Researcher: The target is an anti-sigma factor antagonist from Bacteria candidate phyla.
Target sequence: MSTQLSIAFGESPDPAVKVVTLTGEMDEISLETLKNQMDPVLNDSAIKAVIFDLQNLSFINSKGIGYLVAVHTHLAKDHRKLLLARAQEAVMDVISLVGLTSIIPHFESPEKAFQGAL
Starting binder, a nanobody, with both chains numbered sequentially: QVQLQESGGGLVQAGGSLRLSCTASGRTYVIQAMGWFRQAPGKDREFVAAIIRSSGSTDNAGSVKGRFTISRDNAKNTVYLQMNSLKPEDTAVYYCAATNYNELREESSAKYWGQGTQVTVSS

The predicted pose of the binder on its target:
């Protein structure tokens, strides 16, 4: 069976901060769609921070982790931020085990992540 | 599982100092922040201080600002609370707390708790 990833752009109090809701599974199969939808956001210099809302993300593997690092690295070149919010326990365990939270902070809610982006 | 063990509590006269320690063990890689809360008799548990493990950034409650200093030793998975100029109002059970969030100010954000250590400040 193939995996699915749905991407939705959420509301934000500041247009320079993009909230992106990820629903489903993040792996090599689903990443192509995510990359295509994120490329305009990442290349828009008016966007200063991206928040991935992970509440509905049920799975992430090494390819998904690699994408998070790539987004962070791309944004950081221009002092822009990637932040994570409300990951489920299984996803958070993978992210924490590989040490990702030392460079990509994780927050309890998109609202708290927004405050961290300021 | 994460386990937190406090030490350093006790009885001290007003104006004195104490240093609390809290050591984390188990799956310590999940921890982004550690800190201290306290609960005085008849009161709700309140935030005291927190430190972000990766950056060393600190946050202190207004009531202890300038008197208490939180610090860390990541190699030992330990945080310290240096409490100076102690007042009778500081009498409470002090709880170590930890979270997998990049912020620890609200009690509800804490994922792991220690058993608590009593601090008593006599007048």
């Amino acid at each position: 069976m193939s995996t699915q990833l749905s991407i939705a752009f959420g509301e934000s109090p500041d247009p320079a901060v993009k909230v992106v809701t990820l629903t489903g599974e993040m792996d090599e199969i689903s990443l192509e769609t995510l990359k295509n939808q994120m490329d305009p956001v990442l290349n828009d210099s008016a966007i200063k921070a991206v928040i991935f809302d992970l509440q509905n993300l049920s799975f992430i593997n090494s390819k998904g982790i690699g994408y998070l690092v790539a987004v962070h690295t791309h944004l950081a070149k221009d002092h822009r931020k990637l932040l994570l919010a409300r990951a489920q326990e299984a996803v958070m365990d993978v992210i924490s085990l590989v040490g990702l939270t030392s460079i990509i902070p994780h927050f309890e809610s998109p609202e708290k992540a927004f405050q961290g982006a300021l | 599982q994460v386990q937190l063990q406090e030490s350093g509590g006790g009885l001290v006269q007003a104006g004195g100092s104490l240093r609390l320690s809290c050591t984390a063990s188990g799956r310590t890689y999940v921890i982004q922040a550690m800190g201290w809360f306290r609960q005085a008799p008849g009161k709700d548990r309140e935030f005291v201080a927190a430190i972000i493990r990766s950056s060393g950034s600190t946050d202190n409650a207004g009531s202890v600002k300038g008197r208490f200093t939180i610090s860390r030793d990541n190699a030992k998975n330990t945080v310290y609370l240096q409490m100076n100029s102690l007042k009778p109002e500081d009498t409470a059970v002090y709880y170590c707390a930890a979270t997998n969030y990049n912020e620890l100010r609200e009690e509800s954000s804490a994922k792991y708790w220690g058993q608590g250590t009593q601090v008593t400040v006599s007048s």
Nothing here is measured in a laboratory: the structures are modelled, and each effect is judged by how a structure prediction model scores the interface.

The first candidate carries one mutation, Tyr29Met, in CDR1. Tyr29 hydrogen-bonds to the target's Asp93 and packs against its Ser96 and Leu97. Compared with the incumbent, is binding predicted to improve?

Modeller: No, predicted binding declines, so the starting design remains the incumbent. Met29 makes only slight contact with the target's Ser96 and Thr101, although the binder's Glu103 now packs on Lys112. Methionine's side chain cannot replace tyrosine's polar hydroxyl, which probably costs the contact with Asp93.

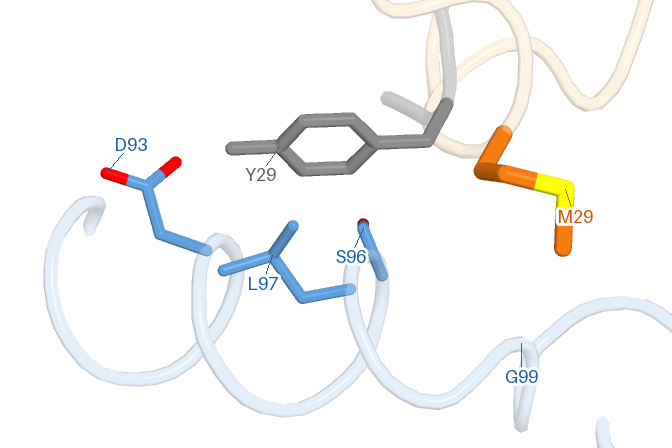
Close-up of Tyr29Met, with the old side chain in gray, the new one in orange and the target's Asp93, Ser96, Leu97 and Gly99 in blue. Throughout, dashed lines are the polar contacts of just the one model drawn; the description keeps to bonds found in a majority of the models.

Researcher: Now Tyr29Met, Val30Ile and Lys111Arg together. Tyr29 has the contacts just described, Val30 lightly touches the target's Asp93 and Ser96, and Lys111, in CDR3, has no steady target contact. Is this a favourable change for binding?

Modeller: Unfavourable, and by a large margin in the predictions; the incumbent stays. The model no longer places the binder confidently, so no new contacts can be read. Losing the tyrosine's hydrogen bond may contribute, but the three mutations cannot be separated.

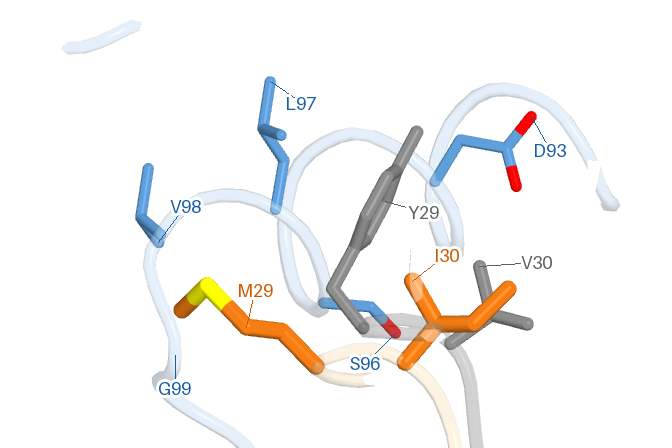
Close-up of Tyr29Met and Val30Ile, with the target's Asp93, Ser96, Leu97, Val98 and Gly99.

Researcher: This candidate combines Gln32Ser in CDR1 with Tyr101Asn, Glu103Gln and Ser109Arg in CDR3. Gln32 packs on the target's Thr101; Tyr101 on His106, Phe107 and Glu108. Glu103 grazes Lys112, and Ser109 hydrogen-bonds to Glu108 and Lys112. Does it bind more or less avidly than the incumbent?

Modeller: Far less avidly, according to the prediction, and the incumbent is kept. There is no reliable placement from which to read replacement contacts. Asparagine lacks tyrosine's aromatic ring, a plausible part of the loss, though four mutations arrive together.

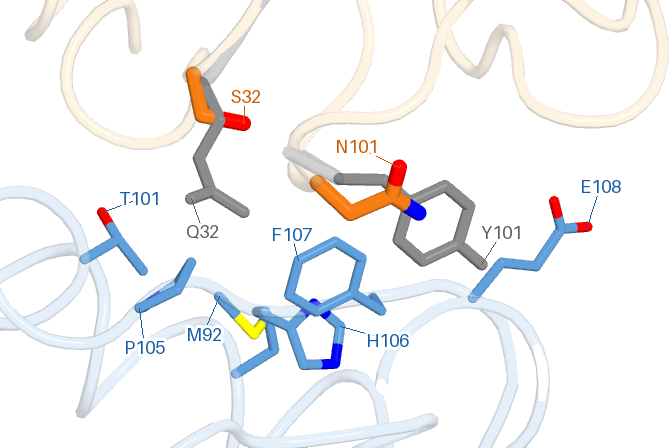
Close-up of Tyr101Asn and Gln32Ser, with the variant laid onto the earlier design's pose and the target's Met92, Thr101, Pro105, His106, Phe107 and Glu108 drawn.

Researcher: How would Val30Ala, Ser108Tyr and Ser109Pro change engagement with the target? Val30 lightly touches Asp93 and Ser96, Ser108 in CDR3 grazes Glu108, and Ser109 hydrogen-bonds to Glu108 and Lys112.

Modeller: They are predicted to weaken it greatly, so the incumbent is unchanged. The modelled interface is too uncertain to assign new contacts. Proline has no side-chain group to replace serine's hydrogen bonding, which may matter, but the blame cannot be divided among the three.

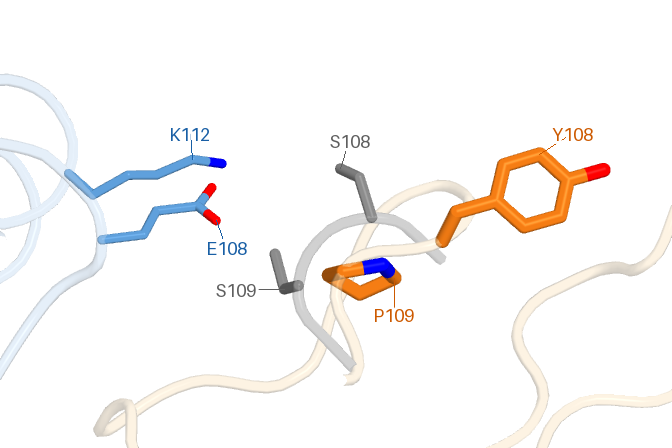
Close-up of Ser109Pro and Ser108Tyr, with the target's Glu108 and Lys112.

Researcher: Take Val30Ile, Ser54Ile and Lys111Arg. Val30 has only its light contact with Asp93 and Ser96, Ser54 in CDR2 packs on the target's Ser102, and Lys111 has no steady contact. Is this candidate worse at binding than the incumbent?

Modeller: Yes, it is predicted to be worse, and the incumbent holds. Yet Ile30 now packs on Ser96, Ile54 keeps the packing on Ser102, and the binder's Glu103 gains packing on Lys112. Arg111 still has no steady contact. The contacts do not explain the decline.

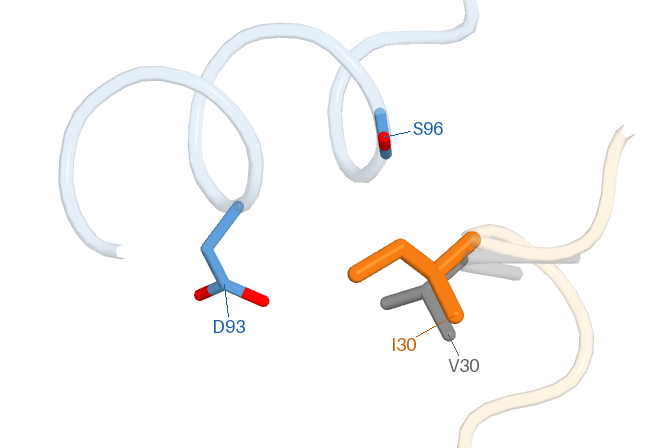
Close-up of Val30Ile, with the target's Asp93 and Ser96.

Researcher: The mutations here are Arg27Leu and Val30Leu in CDR1, plus Asn102Asp in CDR3. Arg27 forms a salt bridge with the target's Asp93, which Val30 also touches lightly. Asn102 packs on Pro105 and Phe107 and shares a backbone-to-backbone hydrogen bond with His106. Has binding improved on the incumbent?

Modeller: No, the prediction shows a large decline, and the incumbent stays in place. The binder's position becomes too uncertain to describe any new contacts. Leucine has no charge with which to hold Asp93, a likely contributor, though not one this combination isolates.

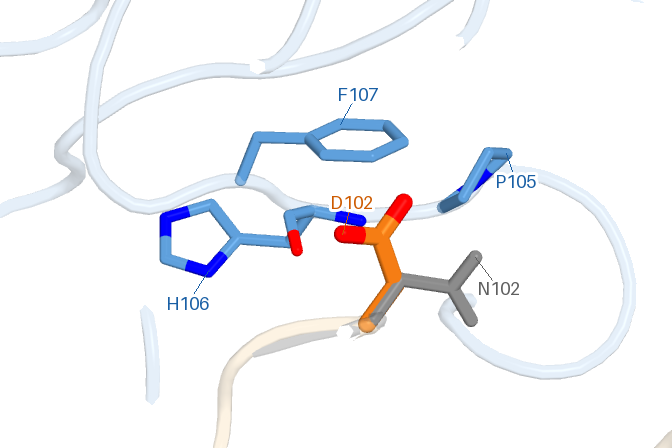
Close-up of Asn102Asp, with the variant laid onto the earlier design's pose and the target's Pro105, His106 and Phe107 drawn.

Researcher: Is the combination of Tyr29Val, Ser54Val, Asn100Lys and Tyr101Phe favourable? Tyr29 hydrogen-bonds to Asp93 and packs on Ser96 and Leu97; Ser54 packs on Ser102. In CDR3, Asn100's backbone hydrogen-bonds to the target's His106, and Tyr101 packs on His106, Phe107 and Glu108.

Modeller: It is unfavourable, with a large predicted loss, and the incumbent is retained. No trustworthy set of new contacts emerges. Valine cannot make tyrosine's side-chain hydrogen bond, which may play a part. Tyr101Phe keeps the aromatic ring, but its own effect is hidden among the others.

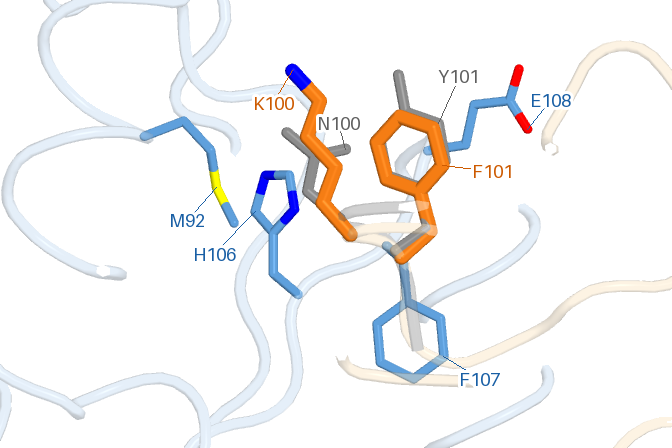
Close-up of Tyr101Phe and Asn100Lys, with the target's Met92, His106, Phe107 and Glu108.

Researcher: Consider Ser54Val, Asn100Tyr, Ser108Asn and Ser109Gly. Ser54 packs on Ser102, Asn100 contributes its backbone hydrogen bond to His106, Ser108 grazes Glu108, and Ser109 hydrogen-bonds to Glu108 and Lys112. Is binding more or less avid than the incumbent's?

Modeller: Much less avid, on the model's reckoning, so the incumbent remains. Val54 still packs on Ser102, and Tyr100 packs on the target's Met92 and His106 but loses the backbone hydrogen bond. Asn108 and Gly109 only graze Glu108. Glycine has no side chain to hydrogen-bond with, one possible source of the loss.

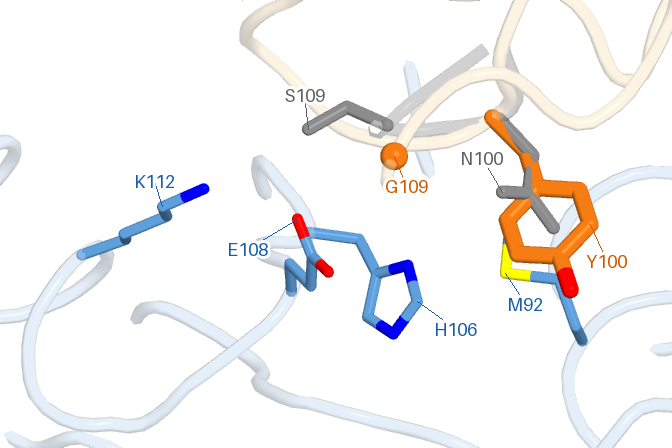
Close-up of Asn100Tyr and Ser109Gly, with the target's Met92, His106, Glu108 and Lys112.

Researcher: How do Tyr29Lys, Val30Glu, Asn102Pro and Glu103Gly alter engagement? Tyr29 and Val30 both meet Asp93 and Ser96, and Tyr29 also packs on Leu97. Asn102 packs on Pro105 and Phe107 and has its backbone pairing with His106, while Glu103 grazes Lys112.

Modeller: They are expected to weaken it severely; the incumbent carries on. The pose is too doubtful to yield new contacts. Glu30 would bring negative charge towards the target's negative Asp93, a plausible penalty, but the other three mutations could matter as much.

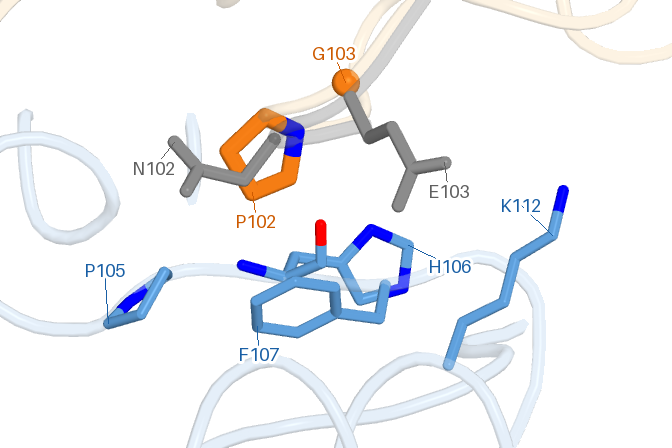
Close-up of Asn102Pro and Glu103Gly, with the variant laid onto the earlier design's pose and the target's Pro105, His106, Phe107 and Lys112 drawn.

Researcher: Here Val30Ile, Ser54Ile and Asn100Phe come together. Val30 lightly touches Asp93 and Ser96, Ser54 packs on Ser102, and Asn100 makes its backbone hydrogen bond to His106. Is this candidate worse than the incumbent?

Modeller: No, it is predicted to be better, and it becomes the new incumbent. Ile30 packs on the target's Met92, Asp93 and Ser96, and Ile54 stays on Ser102. Phe100 packs on Glu89, Met92 and His106 while keeping the backbone hydrogen bond. Elsewhere, the binder's Arg27 gains a salt bridge with Glu89, Tyr112 a hydrogen bond to Glu89, and Glu103 packing on Lys112; Ser109 loses its hydrogen bond to Lys112. Added nonpolar surface near Met92 probably helps, although no single mutation can claim the gain.

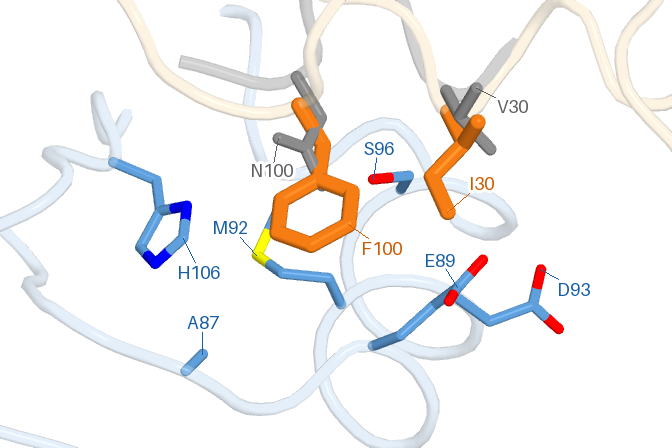
Close-up of Asn100Phe and Val30Ile, with the target's Ala87, Glu89, Met92, Asp93, Ser96 and His106.

Researcher: On this incumbent, the mutations are Ile30Gln, Phe100Ser and Ser108Met. Ile30 and Phe100 have the packing just described, and Ser108 grazes Glu108. Does predicted binding improve?

Modeller: No, it declines sharply, and the incumbent is not replaced. The model loses confidence in the placement, leaving no new contacts to report. Swapping two nonpolar side chains for polar ones probably removes favourable packing around Met92, but Ser108Met is also present.

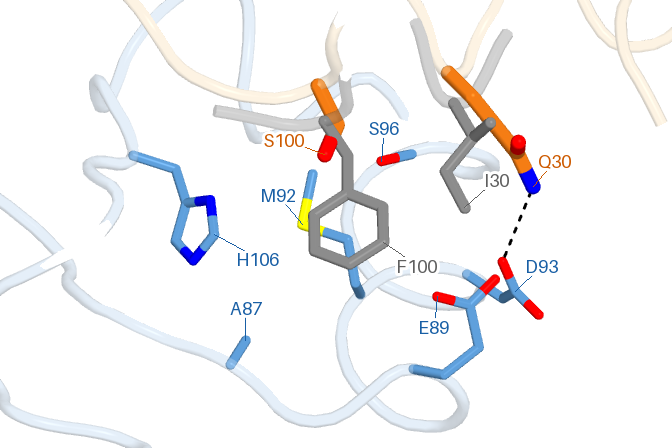
Close-up of Phe100Ser and Ile30Gln, with the target's Ala87, Glu89, Met92, Asp93, Ser96 and His106.

Researcher: Is Tyr101Lys, on its own, a favourable change? Tyr101 packs on the target's His106, Phe107 and Glu108.

Modeller: Unfavourable, and strongly so in the predictions, so the incumbent stands. No dependable contacts remain to be read for Lys101. Because this mutation is alone, the loss belongs to it. Lysine lacks the aromatic ring that tyrosine offers Phe107 and His106, the likely reason.

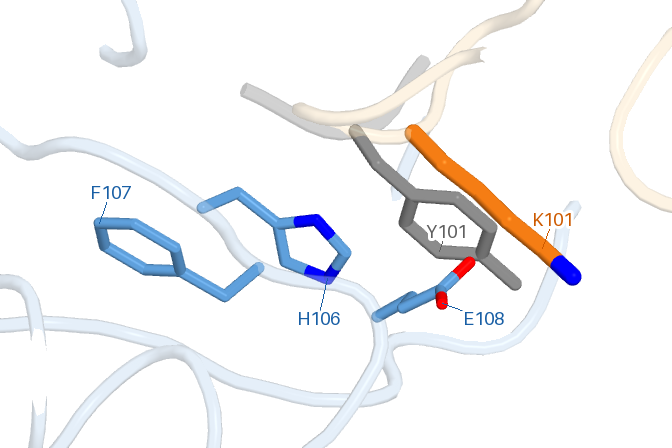
Close-up of Tyr101Lys, with the target's His106, Phe107 and Glu108.

Researcher: This one has Tyr29Trp, Asn102Met, Glu103Asp and Ser109Lys. Tyr29 hydrogen-bonds to Asp93 and packs on it, Ser96 and Leu97. Asn102 packs on Pro105 and Phe107, with its backbone bonded to His106's. Glu103 packs on and forms a salt bridge with Lys112, and Ser109 hydrogen-bonds to Glu108. Is it more or less avid than the incumbent?

Modeller: Far less avid by prediction, leaving the incumbent as it was. The new side chains have no confident placement. Tryptophan is bulkier than tyrosine and may fit poorly, but the result cannot be pinned on any one of the four.

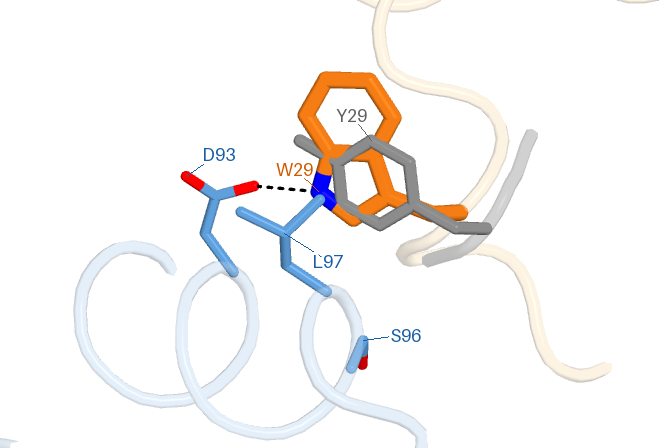
Close-up of Tyr29Trp, with the target's Asp93, Ser96 and Leu97.

Researcher: How does Tyr29Met alone change engagement in the present incumbent? Tyr29 still hydrogen-bonds to Asp93 and packs on it, Ser96 and Leu97.

Modeller: It is predicted to strengthen engagement, the reverse of its effect in the starting design, and this candidate becomes the incumbent. Met29's backbone hydrogen-bonds to the target's Thr101. The binder's Gln32 side chain gains hydrogen bonds to the backbones of Thr101 and Ile104 and packs on Pro105, though it loses packing on Thr101. Arg27 loses its salt bridge with Glu89. The new polar contacts of Gln32 may repay what tyrosine gave.

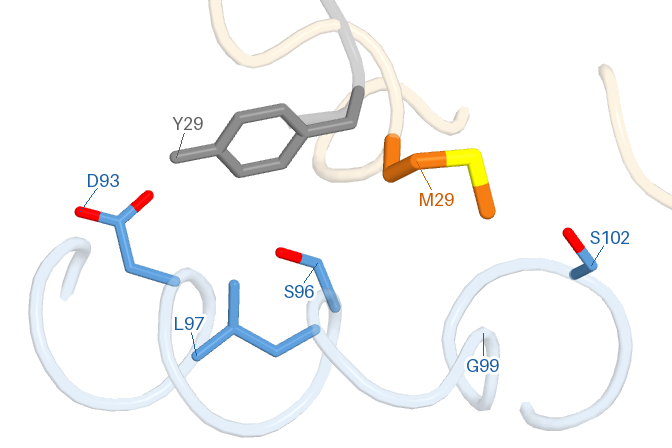
Close-up of Tyr29Met, with the target's Asp93, Ser96, Leu97, Gly99 and Ser102.

Researcher: Now Arg27Lys, Ile30His, Gln32His and Glu103Val. Arg27 has its salt bridge with Asp93, and Ile30 packs on Met92 and Asp93. Gln32 hydrogen-bonds to the backbones of Thr101, Ile104 and His106 and packs on Pro105 and His106. Glu103 packs on and forms a salt bridge with Lys112. Is the candidate worse than the incumbent?

Modeller: Yes, much worse in the predictions, and the incumbent is kept. The interface is not modelled reliably enough to list new contacts. Histidine is more polar than isoleucine and probably suits Met92 less well, but four mutations share this result.

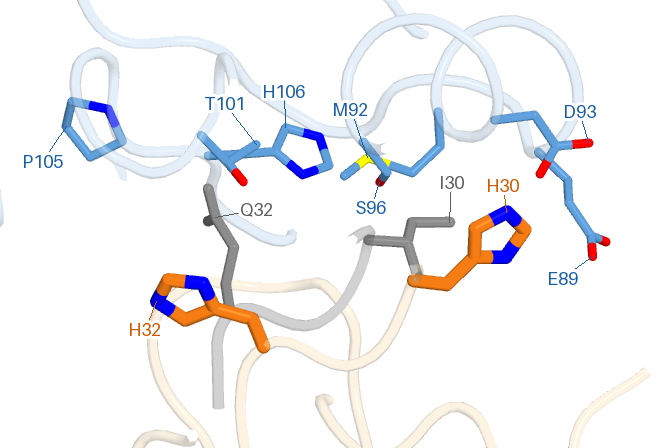
Close-up of Ile30His and Gln32His, with the target's Glu89, Met92, Asp93, Ser96, Thr101, Pro105 and His106.

Researcher: With Gln32Ser alone, is predicted binding better than the incumbent's? Gln32 has the hydrogen bonds and packing just listed.

Modeller: No, it falls greatly, and the incumbent remains. Ser32 only grazes Thr101. Met29 packs on Leu97 but loses its backbone hydrogen bond to Thr101, and the binder's Ile54 loses packing on Ile103 and Ile104. Serine is probably too short to make glutamine's contacts, and here no other mutation shares the blame.

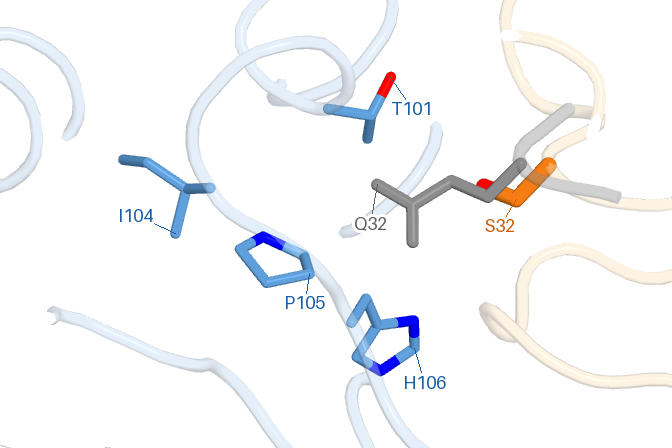
Close-up of Gln32Ser, with the target's Thr101, Ile104, Pro105 and His106.

Researcher: Is the set Ala33Ser, Met34Trp, Glu103Asp and Leu104Ile favourable? Ala33 and Met34 in CDR1 and Leu104 in CDR3 have no steady target contact; Glu103 packs on and forms a salt bridge with Lys112.

Modeller: Favourable, by prediction, and this candidate becomes the incumbent. None of the four new residues has a steady target contact, and Asp103 gives up the link to Lys112. Instead, Gln32 and Ile54 gain packing on Thr101, and Arg53 packs on Ser102. The mutations may act indirectly by settling the binder's loops, but the contacts do not prove it.

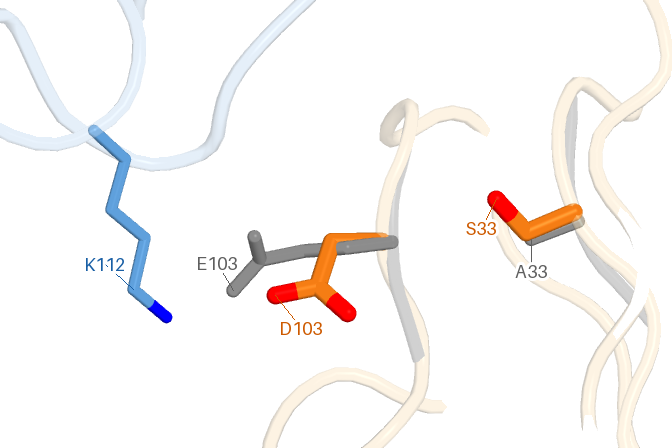
Close-up of Glu103Asp and Ala33Ser, with the target's Lys112.

Researcher: Which design is the overall best?

Modeller: This last incumbent, predicted to be far better than the start. It carries Tyr29Met, Val30Ile, Ala33Ser, Met34Trp, Ser54Ile, Asn100Phe, Glu103Asp and Leu104Ile.
Final binder sequence: QVQLQESGGGLVQAGGSLRLSCTASGRTMIIQSWGWFRQAPGKDREFVAAIIRISGSTDNAGSVKGRFTISRDNAKNTVYLQMNSLKPEDTAVYYCAATFYNDIREESSAKYWGQGTQVTVSS

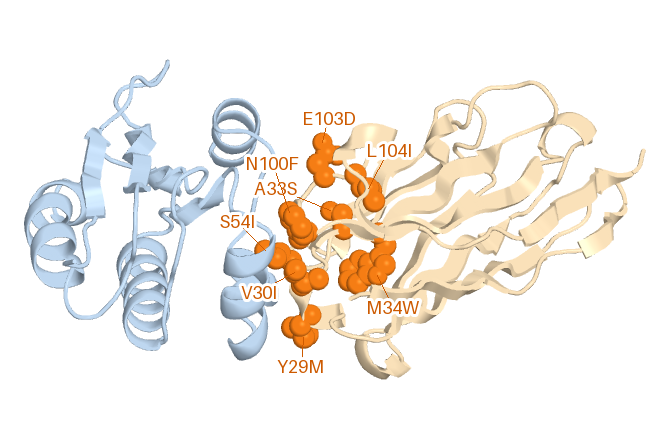
The whole final complex, with the target in pale blue, the binder in pale orange and the side chains that differ from the start as orange spheres.

Researcher: What does this target want from a binder?

Modeller: The clearest predicted demands come from mutations tested alone. Position 32 favours glutamine, long and polar enough to hydrogen-bond to the target's backbone at Thr101, Ile104 and His106; serine fails. Position 101 favours tyrosine against His106, Phe107 and Glu108; lysine fails, while phenylalanine is unresolved because it was only tried in a group.

Other preferences are less certain. Position 27 suits arginine, facing Glu89 and Asp93. Isoleucine at 30 and phenylalanine at 100 offer nonpolar packing around Met92, and isoleucine at 54 packs along Thr101 to Pro105. These three arrived together, and the isoleucines also appear in a losing set. Position 29 depends on context: methionine loses in the starting design but gains once those three are present.

The binder's Asn102, Glu106, Ser109 and Tyr112 also hold contacts in the best model. Every set altering Asn102 or Ser109 loses, but always with other mutations; Glu106 and Tyr112 were never changed. The salt bridge from position 103 to Lys112 appears dispensable, since the best design lacks it.

The predictions therefore favour keeping Gln32 and Tyr101, placing positive charge near Glu89 and Asp93, and putting nonpolar side chains near Met92. They advise against shortening Gln32 or removing the ring at 101, and suggest caution with negative charge near Asp93 or polar replacements at 30 and 100.